The starting design is a nanobody directed against a hemagglutinin sequence from Hephaestia, possibly a single domain of the protein.

Target: MADPRWVPARIAYEQDVRALAGEARRREAEGESPEAIARDLVRRRNALKQRFRADDDPGVVALMEQRNRLKYGDPIGPDADWLFRKYRSWEAVIAAACRPARIAPS

Starting nanobody: QVQLVESGGGLVQPGGSLRLSCAASGFTLSDYDNYWVRQAPGKGPEWLSHMDGGSGSTKYTDSVKGRFTISRDNAKNTLYLQMNSLKPDDTAVYYCVAEDDLFKEDEYWGQGTQVTVSS

Backbone model:
């Protein structure tokens, strides 16, 4: 069941992620290196995640950081190199950084 | 409908072993990161183990490393936790969790299975 405290912040986060996707398409069309785009967008996605969590209950943030340390070795999220090792292409890393949130059934 | 169902919990003596199962339906476990989490009475949840969806690579928290083993049978869409050398401090409700790489919102939890380690 979804935590009610996440709904408004999740909507704002989803809107900001859609803006990243639009920017990625423009930079790809302009011929910018996929690696350069990927590295920038992953940093910005993690900054959005961190802002999304800034108003959360500290206990919830601590649990999410514990999970992220287990998964990534980092409390915030993966860096671009971690994602490249998983997806094996910079285009796939861009797609991952721009992936919209899926709303869990409540 | 998305569902995770844990089973295999019970009462066991210190030093004993249990194997927990988590059957997933409505989605494919290997498309998600999979975890075991426990919650002891009066404590917050503790994330114990992670299995990467695609690669199957595993990680463990220090408190269970060497004693617990996460595994997955993709044909049965089922996650397992082999727990050996159990201690009274392992007493908890154990949950399996499936989660999307980048978003907390796709975090699916089972209802849990009780493990009690006592003489």
């Amino acid at each position: 069941m979804a935590d009610p405290r996440w709904v408004p912040a999740r909507i704002a986060y989803e809107q900001d992620v859609r803006a990243l996707a639009g920017e990625a398409r423009r930079r790809e069309a302009e011929g910018e290196s996929p690696e350069a785009i990927a590295r920038d967008l992953v940093r910005r996605r993690n900054a959005l995640k961190q802002r999304f969590r800034a108003d959360d209950d500290p206990g919830v943030v601590a649990l999410m950081e514990q999970r992220n340390r287990l998964k990534y070795g980092d409390p915030i999220g993966p860096d671009a190199d971690w994602l490249f090792r998983k997806y094996r292409s910079w285009e796939a890393v861009i797609a991952a950084a721009c992936r919209p949130a899926r709303i869990a059934p409540s | 409908q998305v569902q995770l169902v844990e089973s295999g919990g019970g009462l066991v003596q210190p030093g004993g072993s249990l194997r927990l199962s988590c059957a997933a339906s409505g989605f494919t476990l290997s498309d998600y990161d999979n975890y075991w989490v426990r919650q002891a009475p009066g404590k917050g949840p503790e994330w114990l183990s992670h299995m990467d969806g695609g690669s199957g690579s595993t990680k463990y928290t220090d408190s269970v490393k060497g004693r617990f083993t996460i595994s997955r049978d993709n044909a049965k869409n089922t996650l397992y936790l082999q727990m050996n050398s159990l201690k009274p401090d392992d007493t908890a409700v154990y949950y399996c969790v499936a989660e999307d790489d980048l978003f907390k919102e796709d975090e699916y939890w089972g209802q849990g299975t009780q493990v009690t380690v006592s003489s």

Structures and binding effects alike are computed here, and none has been measured. Residues are numbered sequentially along each chain, without an antibody numbering scheme.

The nanobody lays its framework residues Pro45 and Trp47, along with parts of CDR1 and CDR2, against the target helix bearing Leu63, Arg67, Leu70 and Lys71. Its acidic CDR3 reaches toward the target's Arg45, Arg99 and Arg102. Each step mutates the reference, meaning the best design so far.

## Step 1: Position 50

Mutating binder histidine 50 to tyrosine, in CDR2, is predicted to stabilize the complex. Both rings rest on the target's Leu70 and Lys71, and the larger tyrosine may cover their nonpolar carbons better. Contacts of binder Asp101 and Leu102 also rearrange, so the benefit need not be wholly local. Tyr50 enters the reference.

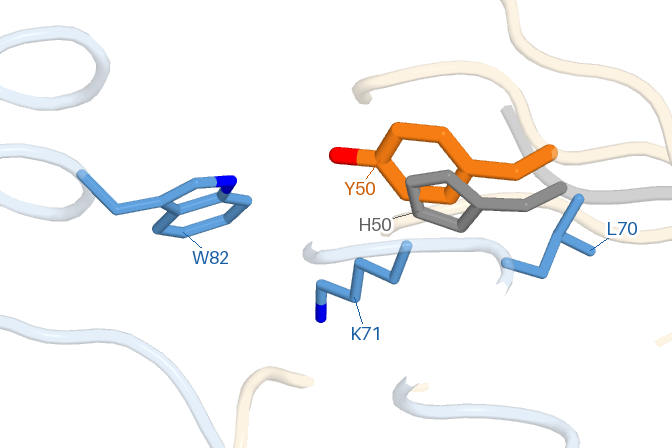
Histidine 50 (gray) to tyrosine (orange), with the target's Leu70, Lys71 and Trp82 in blue. Throughout, dashed lines are the polar contacts of just the one model drawn; some don't hold up in repeat predictions, and the text doesn't count them.

## Step 2: Position 50

With tyrosine 50 to glutamine, the binder is much less likely to bind, by the model. Tyrosine lies against the target's Leu70 and Lys71, whereas the variant has no reliable placement. A flexible amide is probably a poor substitute for a flat ring here.

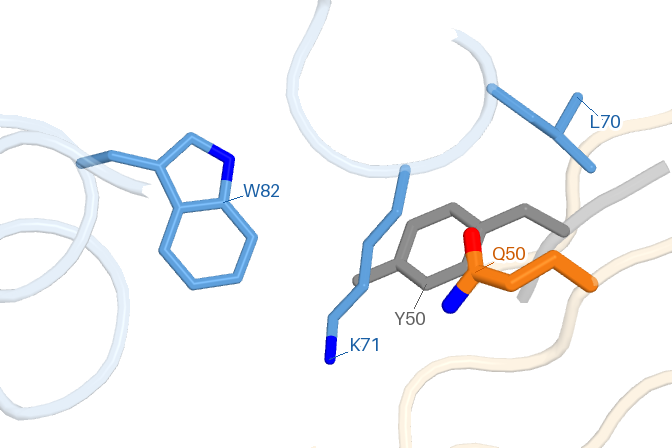
Tyrosine 50 to glutamine, near target Leu70, Lys71 and Trp82.

## Step 3: Position 50

Tyrosine 50 to isoleucine is computed to be unfavorable. Isoleucine still touches the target's Leu70 and Lys71, while binder Leu102 moves from target Tyr72 and Leu83 to Arg99. Hydrophobicity alone appears insufficient, and Tyr50 stays.

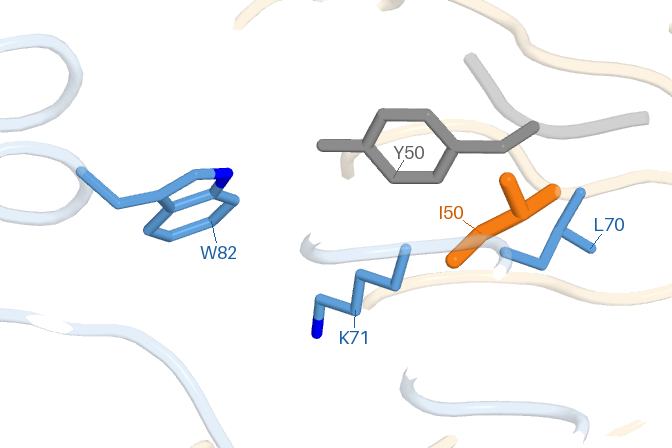
Tyrosine 50 to isoleucine, beside target Leu70, Lys71 and Trp82.

## Step 4: Position 35

Changing tyrosine 35 to asparagine, in CDR1, leaves predicted stability about the same. The ring's packing on target Arg67 disappears, as does the salt bridge from binder Asp101 to target Arg99. Binder Trp109 gains contact with target Leu63, perhaps compensating. The reference keeps Tyr35.

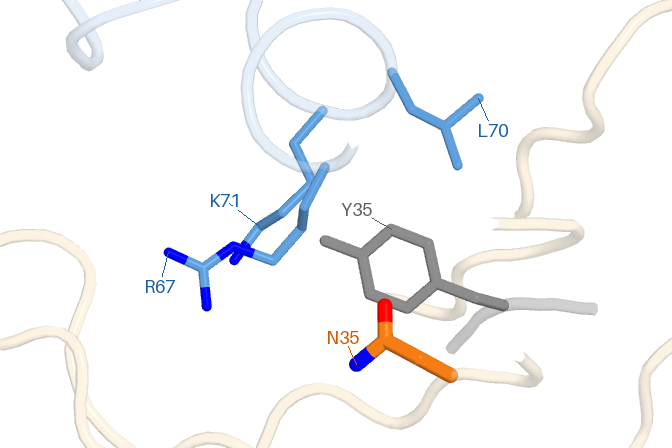
Tyrosine 35 to asparagine, with target Arg67, Leu70 and Lys71.

## Step 5: Position 103

The model finds binding more likely after phenylalanine 103 to isoleucine, in CDR3. Phenylalanine leans on target Arg45, whereas isoleucine meets target Tyr87. Neighboring binder residues Asp101 and Leu102 lose contacts, so the interface offers no clear explanation for the gain. Ile103 is carried forward.

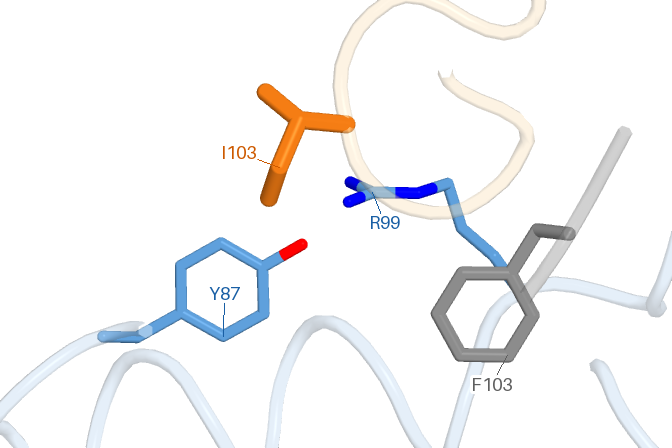
Phenylalanine 103 to isoleucine near target Tyr87 and Arg99, with the old binder laid onto the new pose.

## Step 6: Position 33

Aspartate 33 to leucine, in CDR1, is predicted to destabilize the complex severely. The aspartate forms salt bridges with the target's Lys71 and Lys86, and leucine offers those charges no partner. The model cannot settle on a position for this variant.

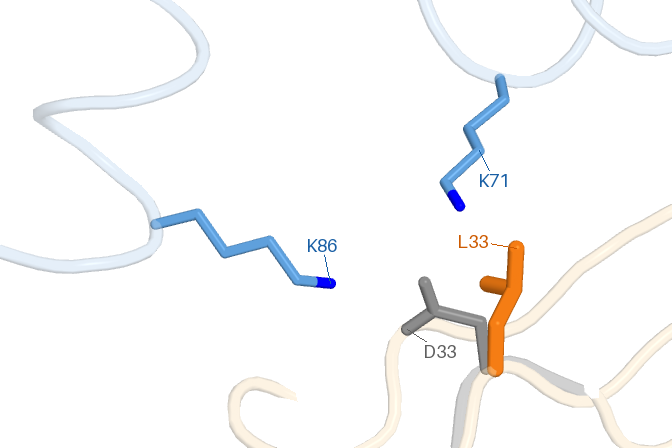
Aspartate 33 to leucine near target Lys71 and Lys86, with the variant laid onto the earlier pose.

## Step 7: Position 102

Leucine 102 to isoleucine, in CDR3, is computed to be roughly neutral. Both isomers pack against target Tyr87. A backbone hydrogen bond to target Arg99 gives way to contact with target Ala96, apparently an even trade. Leu102 remains.

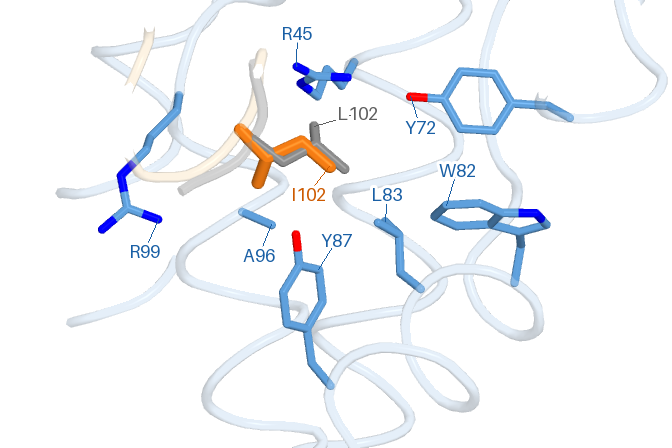
Leucine 102 to isoleucine, among target residues including Tyr87, Ala96 and Arg99.

## Step 8: Position 33

Aspartate 33 to glutamine makes the binder far less likely to bind, by the model, and leaves its placement uncertain. Glutamine can form hydrogen bonds but cannot replace the salt bridges to target Lys71 and Lys86. Taken with the leucine result, this suggests that the negative charge matters.

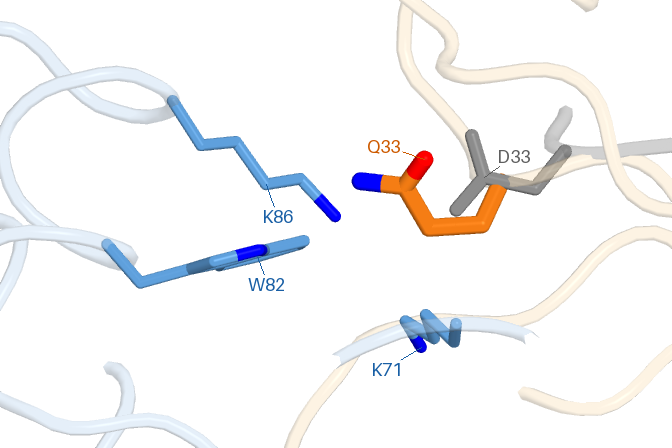
Aspartate 33 to glutamine, near target Lys71, Trp82 and Lys86.

## Step 9: Positions 32 and 107

Together, tyrosine 32 to phenylalanine in CDR1 and glutamate 107 to tryptophan in CDR3 are predicted to stabilize the complex. Neither ring at 32 holds a steady target contact. Glu107 only grazes target Arg102, whereas tryptophan spreads over target Met64, Arg67 and Pro105. Binder Tyr35 also gains a hydrogen bond to Arg67. The new packing is a plausible cause, but this step cannot separate the mutations. Both join the reference.

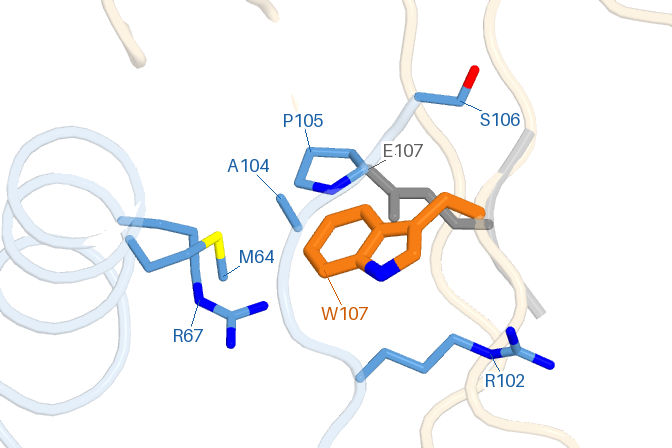
Glutamate 107 to tryptophan, with target residues including Met64, Arg67, Arg102 and Pro105.

## Step 10: Position 50

Reverting tyrosine 50 to histidine is computed to be strongly unfavorable. Histidine still meets target Leu70 and Lys71, but the nanobody shifts, losing the salt bridge from its Asp33 to target Lys86 and a backbone hydrogen bond from its Glu105 to target Arg102. Tyrosine may help position the wider interface.

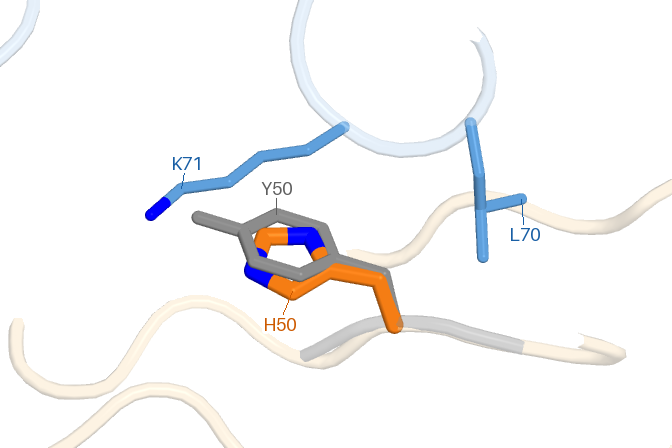
Tyrosine 50 to histidine beside target Leu70 and Lys71, with the old binder laid onto the new pose.

## Step 11: Position 99

A large predicted destabilization follows glutamate 99 to glutamine, in CDR3. Glutamate pairs with the target's Arg67 and Lys71, while the amide yields no dependable binding arrangement. The side chains are nearly the same shape, which points to the lost charge.

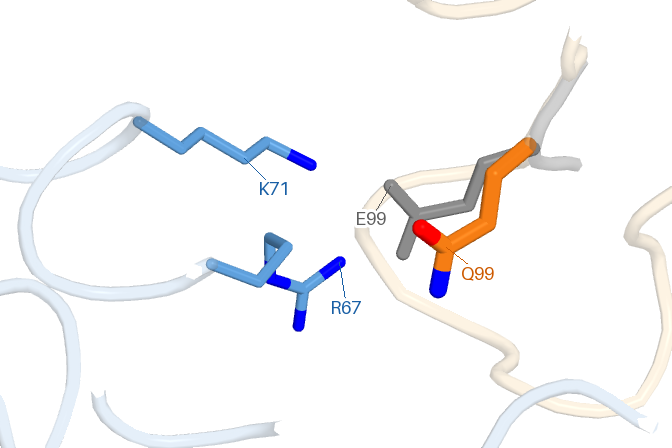
Glutamate 99 to glutamine near target Arg67 and Lys71, with the variant laid onto the earlier pose.

## Step 12: Position 50

In the present reference, tyrosine 50 to glutamine is again computed to be highly unfavorable. The nanobody docks differently, and glutamine merely brushes target Arg67 instead of covering Leu70 and Lys71. The intervening mutations do not appear to relieve the need for tyrosine.

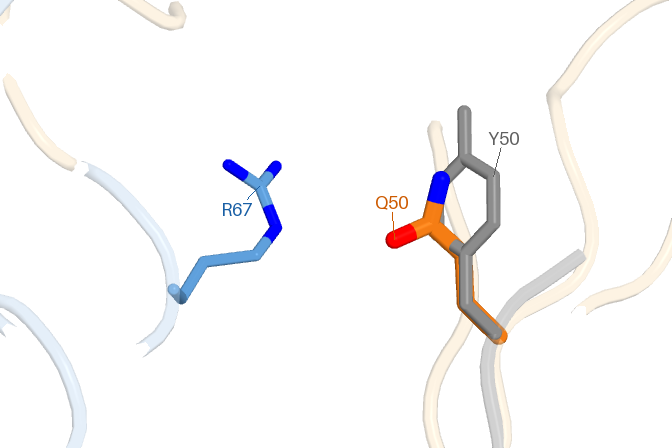
Tyrosine 50 to glutamine near target Arg67, with the old binder laid onto the new pose.

## Step 13: Position 103

Restoring isoleucine 103 to phenylalanine is predicted to stabilize the complex. Isoleucine by now has no lasting target contact. In a shifted pose, phenylalanine nestles against target Val42, Arg45 and Pro78, and its backbone hydrogen bonds to target Tyr13. Binder Phe32 also reaches the target's Arg102 and Ile103.

This reverses the preference of step 5, probably because the mutations at 32 and 107 let CDR3 sit differently. The variant becomes the reference.

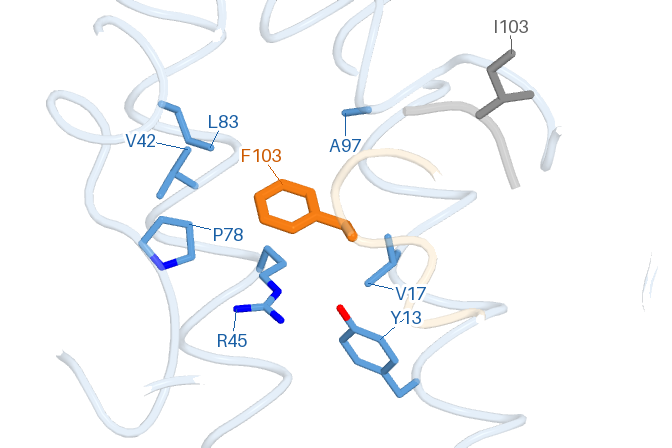
Isoleucine 103 to phenylalanine among target Tyr13, Val42, Arg45 and Pro78, with the old binder laid onto the new pose.

## Step 14: Position 107

Tryptophan 107 to glutamine leaves the binder less likely to bind, by the model. Packing on target Met64 and Arg67 dwindles to a light touch on Arg67, and binder Asp100 loses its hold on target Ala101 and Ile103. The broad indole seems to support the surrounding loop.

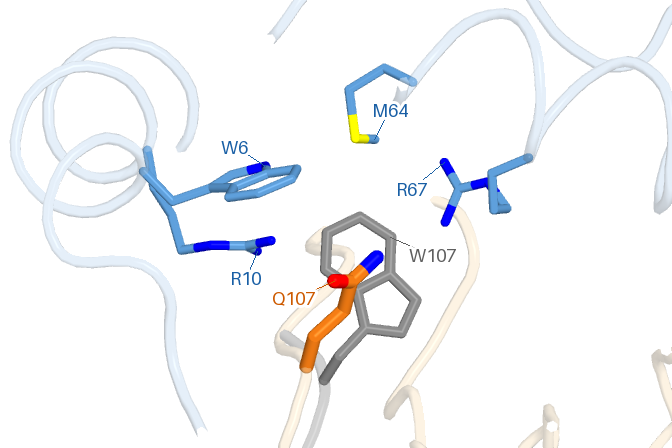
Tryptophan 107 to glutamine, with target Trp6, Arg10, Met64 and Arg67.

## Step 15: Position 52

Aspartate 52 to glutamate, in CDR2, is predicted to destabilize the complex greatly, although the salt bridge to target Lys86 survives. Farther away, binder Asp100 and Lys104 lose hydrogen bonds to the target backbone. The extra methylene may disturb the spacing of the interface, though the contacts do not show how.

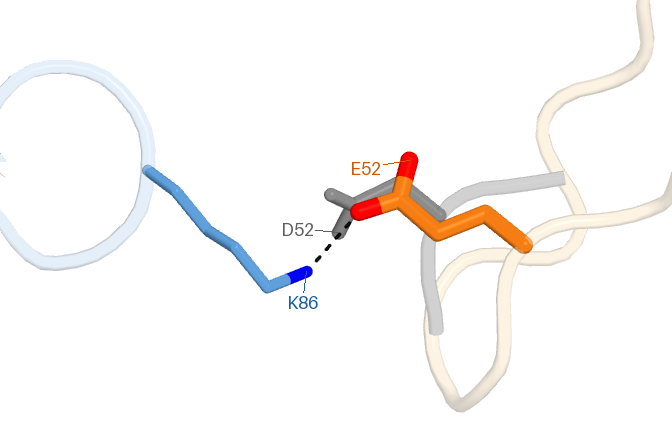
Aspartate 52 to glutamate, opposite target Lys86.

## Step 16: Position 103

Phenylalanine 103 to tryptophan makes no appreciable difference to predicted stability. Tryptophan keeps the contacts with target Tyr13, Val42 and Arg45, and exchanges Pro78 for Leu41, Leu83 and Ala97. In this pose the site seems to accept either ring, and Phe103 is retained.

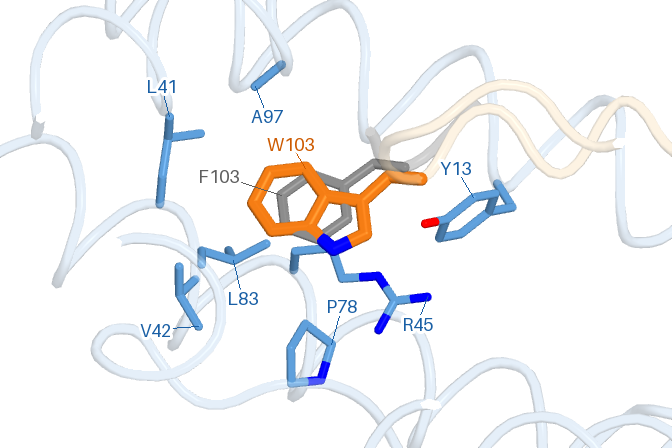
Phenylalanine 103 to tryptophan, among target residues including Leu41, Val42, Arg45, Leu83 and Ala97.

## Step 17: Position 107

Returning tryptophan 107 to glutamate is computed to be very unfavorable. Glutamate forms a salt bridge with target Arg67, but the packing on Met64 goes, the pose moves, and binder Phe32 leaves the target's Arg102 and Ile103. This single reversal supports a real contribution from Trp107, whose surface apparently matters more than an added ion pair.

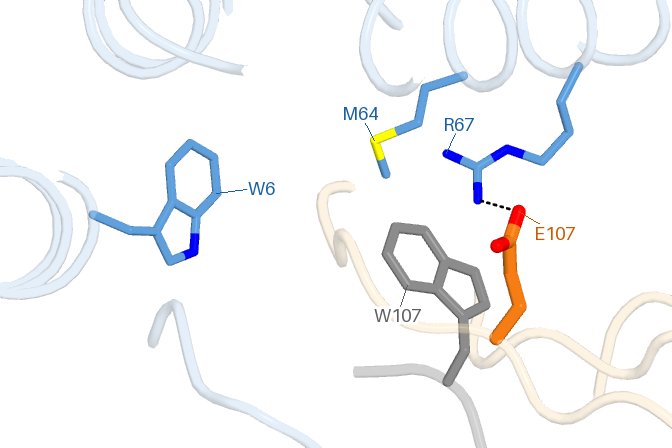
Tryptophan 107 to glutamate, with target Trp6, Met64 and Arg67.

## What the target favors

The best design is the reference from step 13, which has a confidently modelled interface and is far more likely to bind than the start, by the model. It differs from the start by Phe32, Tyr50 and Trp107.

Final nanobody: QVQLVESGGGLVQPGGSLRLSCAASGFTLSDFDNYWVRQAPGKGPEWLSYMDGGSGSTKYTDSVKGRFTISRDNAKNTLYLQMNSLKPDDTAVYYCVAEDDLFKEDWYWGQGTQVTVSS

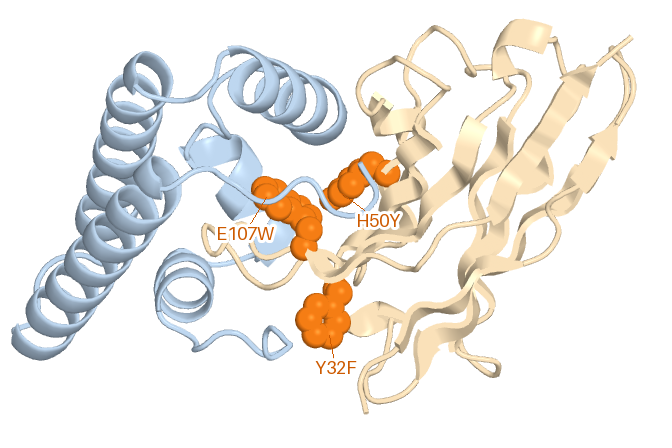
The whole final complex, with the target in pale blue, the binder in pale orange and the side chains that differ from the start as orange spheres.

The predictions favor acids facing the target's basic helical residues: binder Asp33 against Lys71 and Lys86, Glu99 against Arg67 and Lys71, and the short Asp52 against Lys86. They also favor aromatic cover, with binder Tyr50 over target Leu70 and Lys71, and Trp107 over target Met64 and Arg67. With those in place, binder position 103 suits phenylalanine or tryptophan against target Val42 and Arg45. Binder positions 35 and 102 tolerate the substitutions tried, and the separate value of Phe32 is untested.

The model argues against neutralizing Asp33 or Glu99, lengthening Asp52, or putting smaller side chains at 50 or 107, even when the replacement offers a salt bridge.